The target was a bacterial YqcC-like domain-containing protein.

Target sequence (residues written without a prefix): MSIEKQILYKLQLIEATMKTVGTWKDYPPKPEAFESSEPFCINTMSADEWLQWVLIPRMRALIEKKASLPTAFSIAPYFEEVYKEEIERLLPLLEHLRALDSLFTQDA

Starting antibody Fv (heavy chain H: and light chain L:, each numbered sequentially): VH: QVQLVQSGAEVKKPGASVKVSCKAFGYTFTDNLIHWVRQAPGQGLEWVGWINAKNGDTNYAQKFQGRVTMTRDTSISTAYMELSRLRSDDTAVYYCARETPSFDDLTGLDYWGQGTMVTVSS VL: DIQMTQSPSSVSASVGDRVTIACRASQSVYTFFNWYQQRPGKAPQLLIYAASKLHSGVPSRFSGSGSGTDFTLTINSLQPEDFATYYCQQSTSSPYTFGGGTKLEIK

All structures and binding effects described here were computed rather than measured, and may be mistaken.

## Candidate 1

The first swaps were H:F103→Y and L:Y30→T. H:F103, in CDR-H3, lay against the target's R58, M59, L62 and P70, while L:Y30, in CDR-L1, rested on W53 and P57. For binding to the target, the pair was predicted to be harmful, so the starting Fv remained the parent sequence, the one on which further swaps were made.

The complex could not be modelled reliably. A hydroxyl at H:103 may have suited its largely nonpolar surroundings poorly, though neither swap was tested alone.

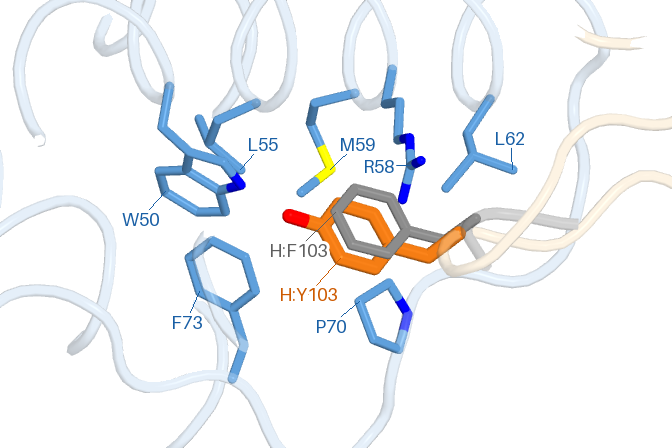
H:F103→Y among target R58, M59, L62 and P70, with the old side chain gray, the new one orange and target residues blue. Only one of the repeated predictions is pictured each time, with dashes for its possible hydrogen bonds; the description keeps to bonds found in a majority of the models.

## Candidate 2

H:P101→T replaced a CDR-H3 proline touching A67, and L:Y30→V removed the ring beside W53 and P57. Carrying both, the binder was predicted to bind about as well as the parent sequence, which was kept.

H:T101 reached K65 as well as A67, and L:V30 held both of the tyrosine's partners. H:D57 also settled against K66, and L:Y96 against K65. A small nonpolar side chain apparently sufficed at L:30 in this combination.

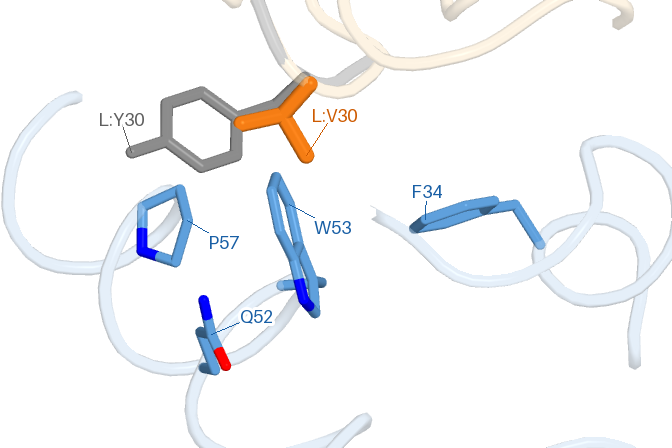
L:Y30→V near target F34, Q52, W53 and P57.

## Candidate 3

This candidate combined H:F103→H, H:D104→L and L:Y96→F. H:F103 occupied the patch around M59 and L62, its neighbour H:D104 grazed R58, and L:Y96 in CDR-L3 hydrogen-bonded to E64. The sequence containing these swaps was predicted to bind far more loosely and was dropped.

No dependable pose emerged. Histidine is more polar than phenylalanine, leucine removed a negative charge near R58, and L:F96 lacked the hydroxyl that had bonded to E64. Any of these could have contributed.

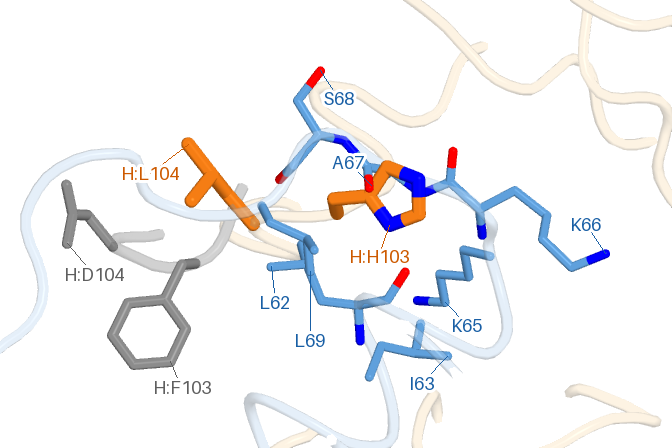
H:F103→H and H:D104→L overlaid on the parent pose, with target L62, K65, K66 and A67.

## Candidate 4

H:N52→Q lengthened a CDR-H2 side chain that hydrogen-bonded to the backbone of K65. H:D105→E lengthened a CDR-H3 residue with no lasting target contact. The prediction marked this pair as a better binder, and it became the parent sequence.

H:Q52 bonded to the backbone of K66 instead, while H:E105 still had no steady partner. H:D104 gained a backbone hydrogen bond to R58, and L:Y96 leaned on K65. Glutamine's extra reach may have seated the loops more comfortably, although its effect was not isolated.

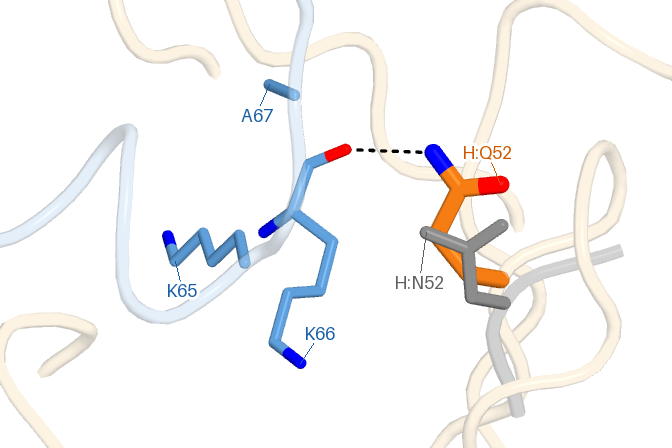
H:N52→Q beside target K65, K66 and A67.

## Candidate 5

H:A53→V in CDR-H2 came with the reversal H:E105→D. Neither old residue touched the target consistently. For binding, these swaps were predicted to be inconsequential, and the parent sequence kept H:A53 and H:E105.

Neither new residue found a steady partner, though H:Q52 now also lay against K66. Restoring aspartate at no apparent cost suggested that H:Q52 had mattered more in the previous candidate.

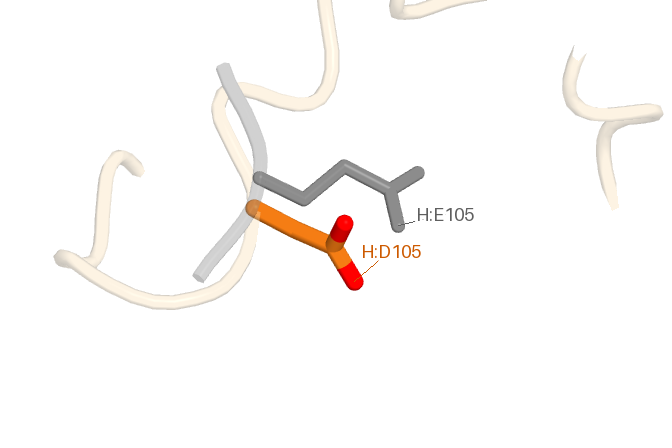
H:E105→D, with no target residue near enough to draw.

## Candidate 6

The swaps were H:D57→E, H:F103→I and L:S91→E. H:D57 in CDR-H2 formed a salt bridge with K66, and L:S91 in CDR-L3 brushed K65. In this parent, H:F103 contacted L55, R58, M59, L62, P70 and F73. Carrying all three, the binder was expected to be about as strong as the parent sequence, which stayed.

H:E57 kept the salt bridge and L:E91 added one to K65. H:I103 retained M59, L62 and P70 and made a backbone hydrogen bond to R58, but no longer reached L55 or F73. H:W50 gained contact with K66, while L:Y96 lost K65. Better charge pairing may have offset the thinner hydrophobic packing.

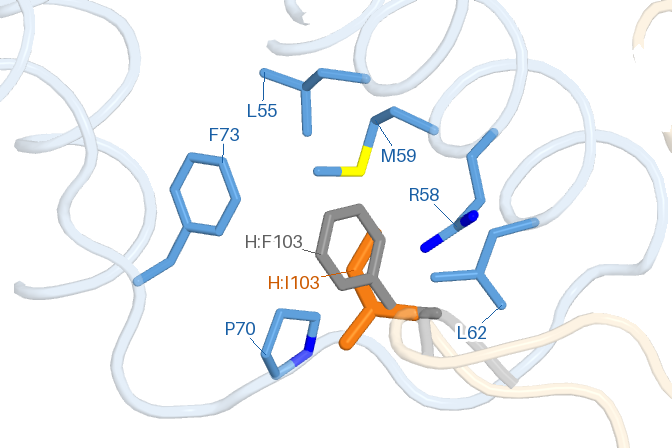
H:F103→I among target L55, R58, M59, L62, P70 and F73.

## Candidate 7

H:L33→I, L:Y30→F and L:S93→I came together. H:L33 in CDR-H1 lay along K65, L:Y30 covered W53 and P57, and L:S93 in CDR-L3 skimmed E64. The sequence containing them bound far more loosely in the prediction and was set aside.

Its placement was too uncertain to show new contacts. Isoleucine branches closer to the backbone than leucine and might have disturbed the fit around K65, but the other swaps could equally have been responsible.

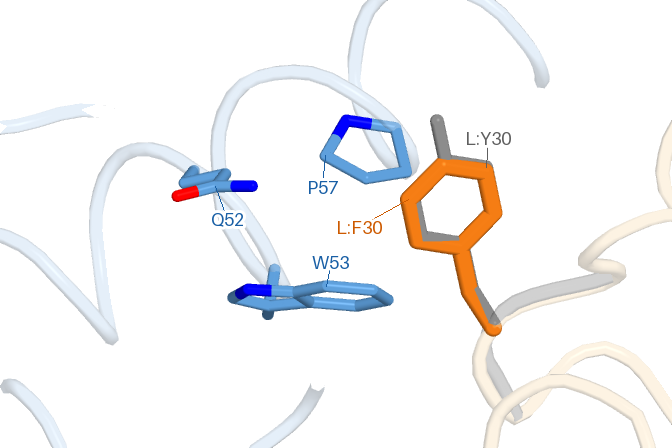
L:Y30→F beside target Q52, W53 and P57.

## Candidate 8

H:L106→P changed a CDR-H3 residue in faint contact with R58, A61 and L62, and L:S93→R changed the serine skimming E64. The computed verdict on the pair was a far better binder, and both swaps entered the parent sequence.

H:P106 only grazed R58, L:R93 only grazed E64, and H:K54 gained a hydrogen bond to S68. These contacts hardly explained so large a change. Proline may have stiffened CDR-H3 in a useful shape, or arginine may have attracted E64 from a distance.

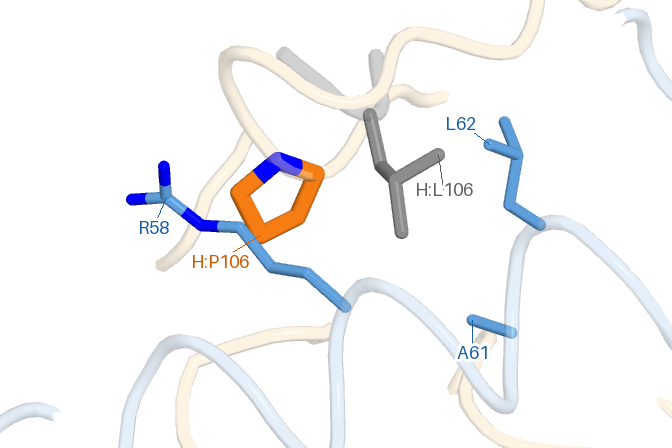
H:L106→P near target R58, A61 and L62.

## Candidate 9

H:D31→E altered a CDR-H1 position without stable target contact, and L:T92→V altered a CDR-L3 residue at the fringe of A61 and E64. For binding to the target, the pair made little predicted difference and was not retained.

Both new residues stayed as peripheral as the old ones. The bond from H:K54 to S68 disappeared, suggesting that it had contributed little.

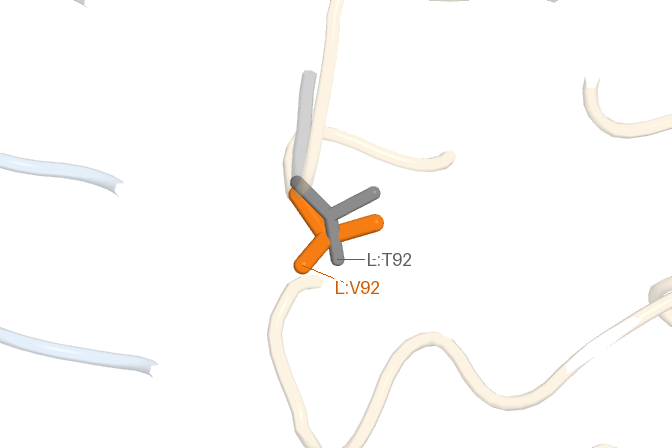
L:T92→V, with no target residue within drawing range.

## Candidate 10

H:E99→D shortened the CDR-H3 acid that lay against K65 and formed a salt bridge with it. L:S94→R replaced a CDR-L3 serine with a backbone hydrogen bond to E64. Carrying these swaps, the binder was predicted to be far weaker than the parent sequence and was discarded.

H:D99 kept its contacts, and L:R94 made a salt bridge with E64. However, hydrogen bonds were lost from H:Q52 to K66, H:K54 to S68 and L:Y96 to E64. Accommodating a shorter acid or a bulky arginine may have shifted the surrounding loops, costing more than the new salt bridge supplied.

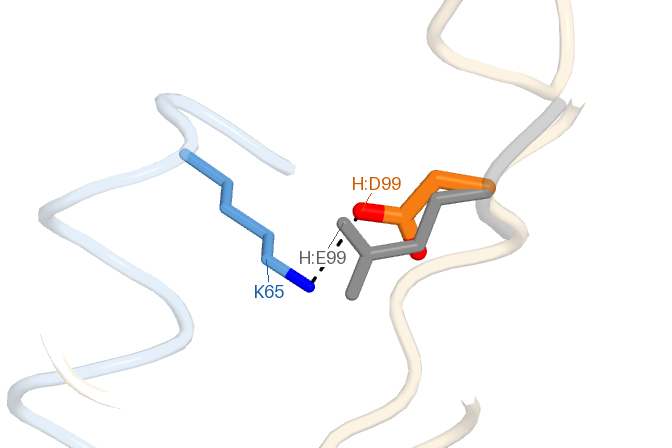
H:E99→D beside target K65.

## Candidate 11

Next came H:L33→F, H:D104→R and L:F32→R. H:L33 flanked K65, H:D104 made a backbone hydrogen bond to R58, and L:F32 in CDR-L1 covered P57, R58 and A61. The sequence containing all three was computed to bind much more loosely, leaving the parent sequence unchanged.

No trustworthy complex was obtained. Two new arginines near R58 plausibly caused charge repulsion, and a ring at H:33 may have crowded K65.

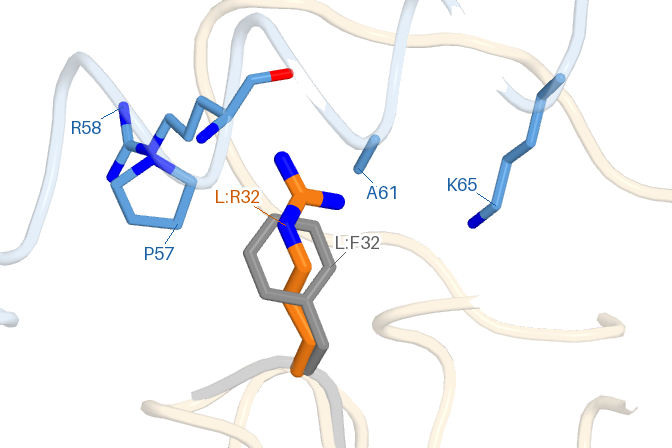
L:F32→R overlaid on the parent pose, with target P57, R58, A61 and K65.

## Candidate 12

H:P101→Q replaced the proline resting on K65 and A67, and L:T92→Y enlarged the residue bordering A61 and E64. The prediction labelled this a far worse binder, and it was not carried forward.

H:Q101 kept both partners, L:Y92 reached P57, and H:Q52 gained a hydrogen bond to the backbone of K65. The contacts therefore did not explain the decline. Lost proline rigidity or the bulk of tyrosine were possible causes.

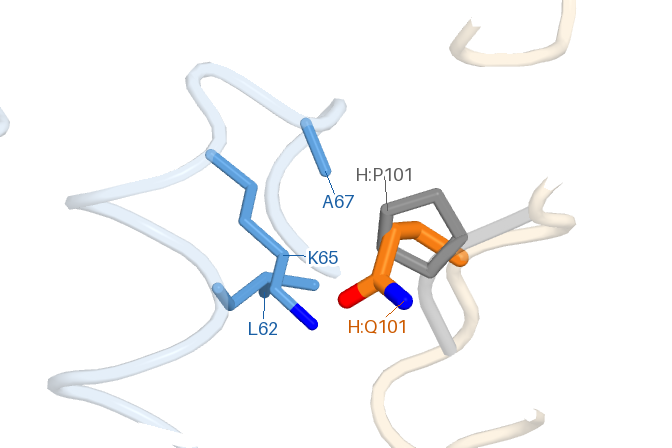
H:P101→Q near target L62, K65 and A67.

## Candidate 13

H:P101→V changed the same proline beside K65 and A67, while L:Y96→R replaced the tyrosine that bonded to E64 and leaned on K65. For binding, the swaps were predicted to be very harmful, and the parent sequence stood.

The binder could not be placed with confidence. Although arginine might pair with E64, it would also bring positive charge next to K65 and remove an aromatic surface there. The valine's share remained unknown.

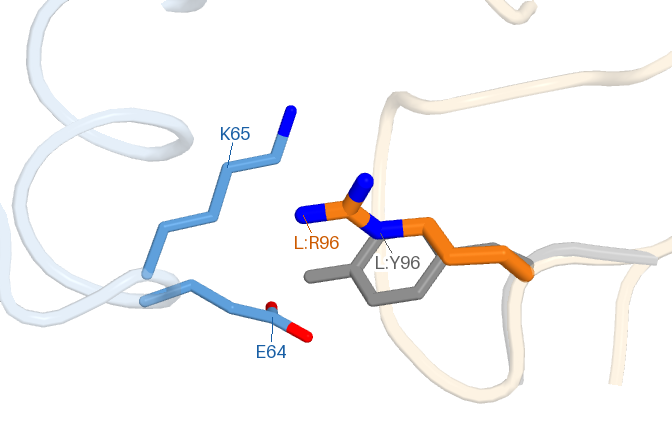
L:Y96→R overlaid on the parent pose, with target E64 and K65.

## Candidate 14

H:P101→L was paired with L:R93→H. The proline touched K65 and A67, and the arginine only just reached E64. Carrying both swaps, the binder was expected to be far weaker than the parent sequence, so neither was kept.

The new residues had the same partners as the old, offering no explanation. A more flexible CDR-H3, or less positive charge near E64, could have mattered without altering which residues touched.

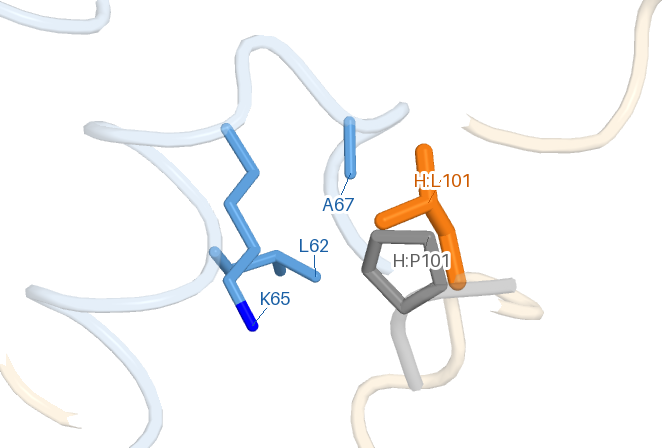
H:P101→L near target L62, K65 and A67.

## Candidate 15

The swaps were H:N55→S, L:H55→Q and L:T92→V. H:N55 in CDR-H2 brushed K66, L:H55 in CDR-L2 had no persistent target contact, and L:T92 bordered A61 and E64. The sequence containing them was predicted to bind more tightly and became the parent sequence.

Neither H:S55 nor L:Q55 held a steady contact, L:V92 stayed marginal, and H:K54 lost its bond to S68. None of this explained the gain. Since L:T92→V had appeared in a neutral candidate, the other two swaps may have helped indirectly.

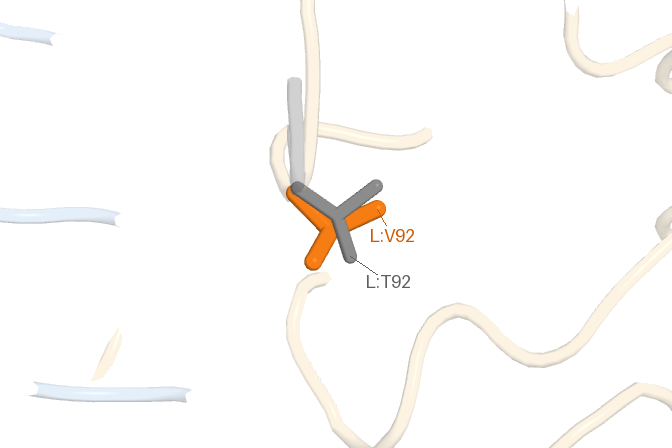
L:T92→V, with no target residue close enough to show.

## The resulting design

Candidate 15 was the best overall, with a confidently modelled interface and far better predicted binding than the start. It carried H:N52→Q, H:N55→S, H:D105→E, H:L106→P, L:H55→Q, L:T92→V and L:S93→R.

Final sequence: VH: QVQLVQSGAEVKKPGASVKVSCKAFGYTFTDNLIHWVRQAPGQGLEWVGWIQAKSGDTNYAQKFQGRVTMTRDTSISTAYMELSRLRSDDTAVYYCARETPSFDEPTGLDYWGQGTMVTVSS VL: DIQMTQSPSSVSASVGDRVTIACRASQSVYTFFNWYQQRPGKAPQLLIYAASKLQSGVPSRFSGSGSGTDFTLTINSLQPEDFATYYCQQSVRSPYTFGGGTKLEIK

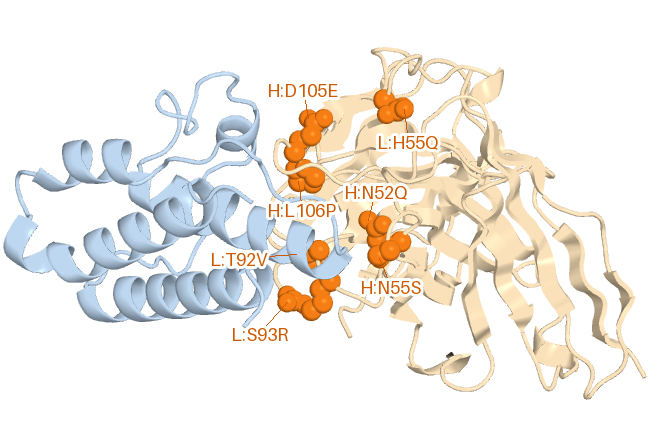
The final complex, with the target pale blue, the binder pale orange and side chains that differ from the start as orange spheres.

## What the predictions favored

The predictions favored nonpolar side chains against the target's helical surface: H:F103 in the patch formed by L55, R58, M59, L62, P70 and F73, L:F32 over P57 and A61, and the ring of L:Y30 on W53 and P57. Isoleucine at H:103 and valine at L:30 were tolerated in combination with other swaps.

They also favored enclosing K65 with H:L33, H:W50, H:P101 and L:Y96, and meeting its charge with H:E99. Hydrogen bonds from H:Q52 to the K66 backbone and from L:Y96 to E64 flanked that site. Gains came with swaps around this core, the largest with H:P106 and L:R93 together.

The changes to avoid, all inferred from combined swaps, were more polar rings at H:103, arginines close to R58 or K65, replacements for H:L33 or L:Y96, and new salt bridges gained at the expense of existing hydrogen bonds. Proline was the safest choice at H:101, where only threonine appeared in a candidate without a predicted loss.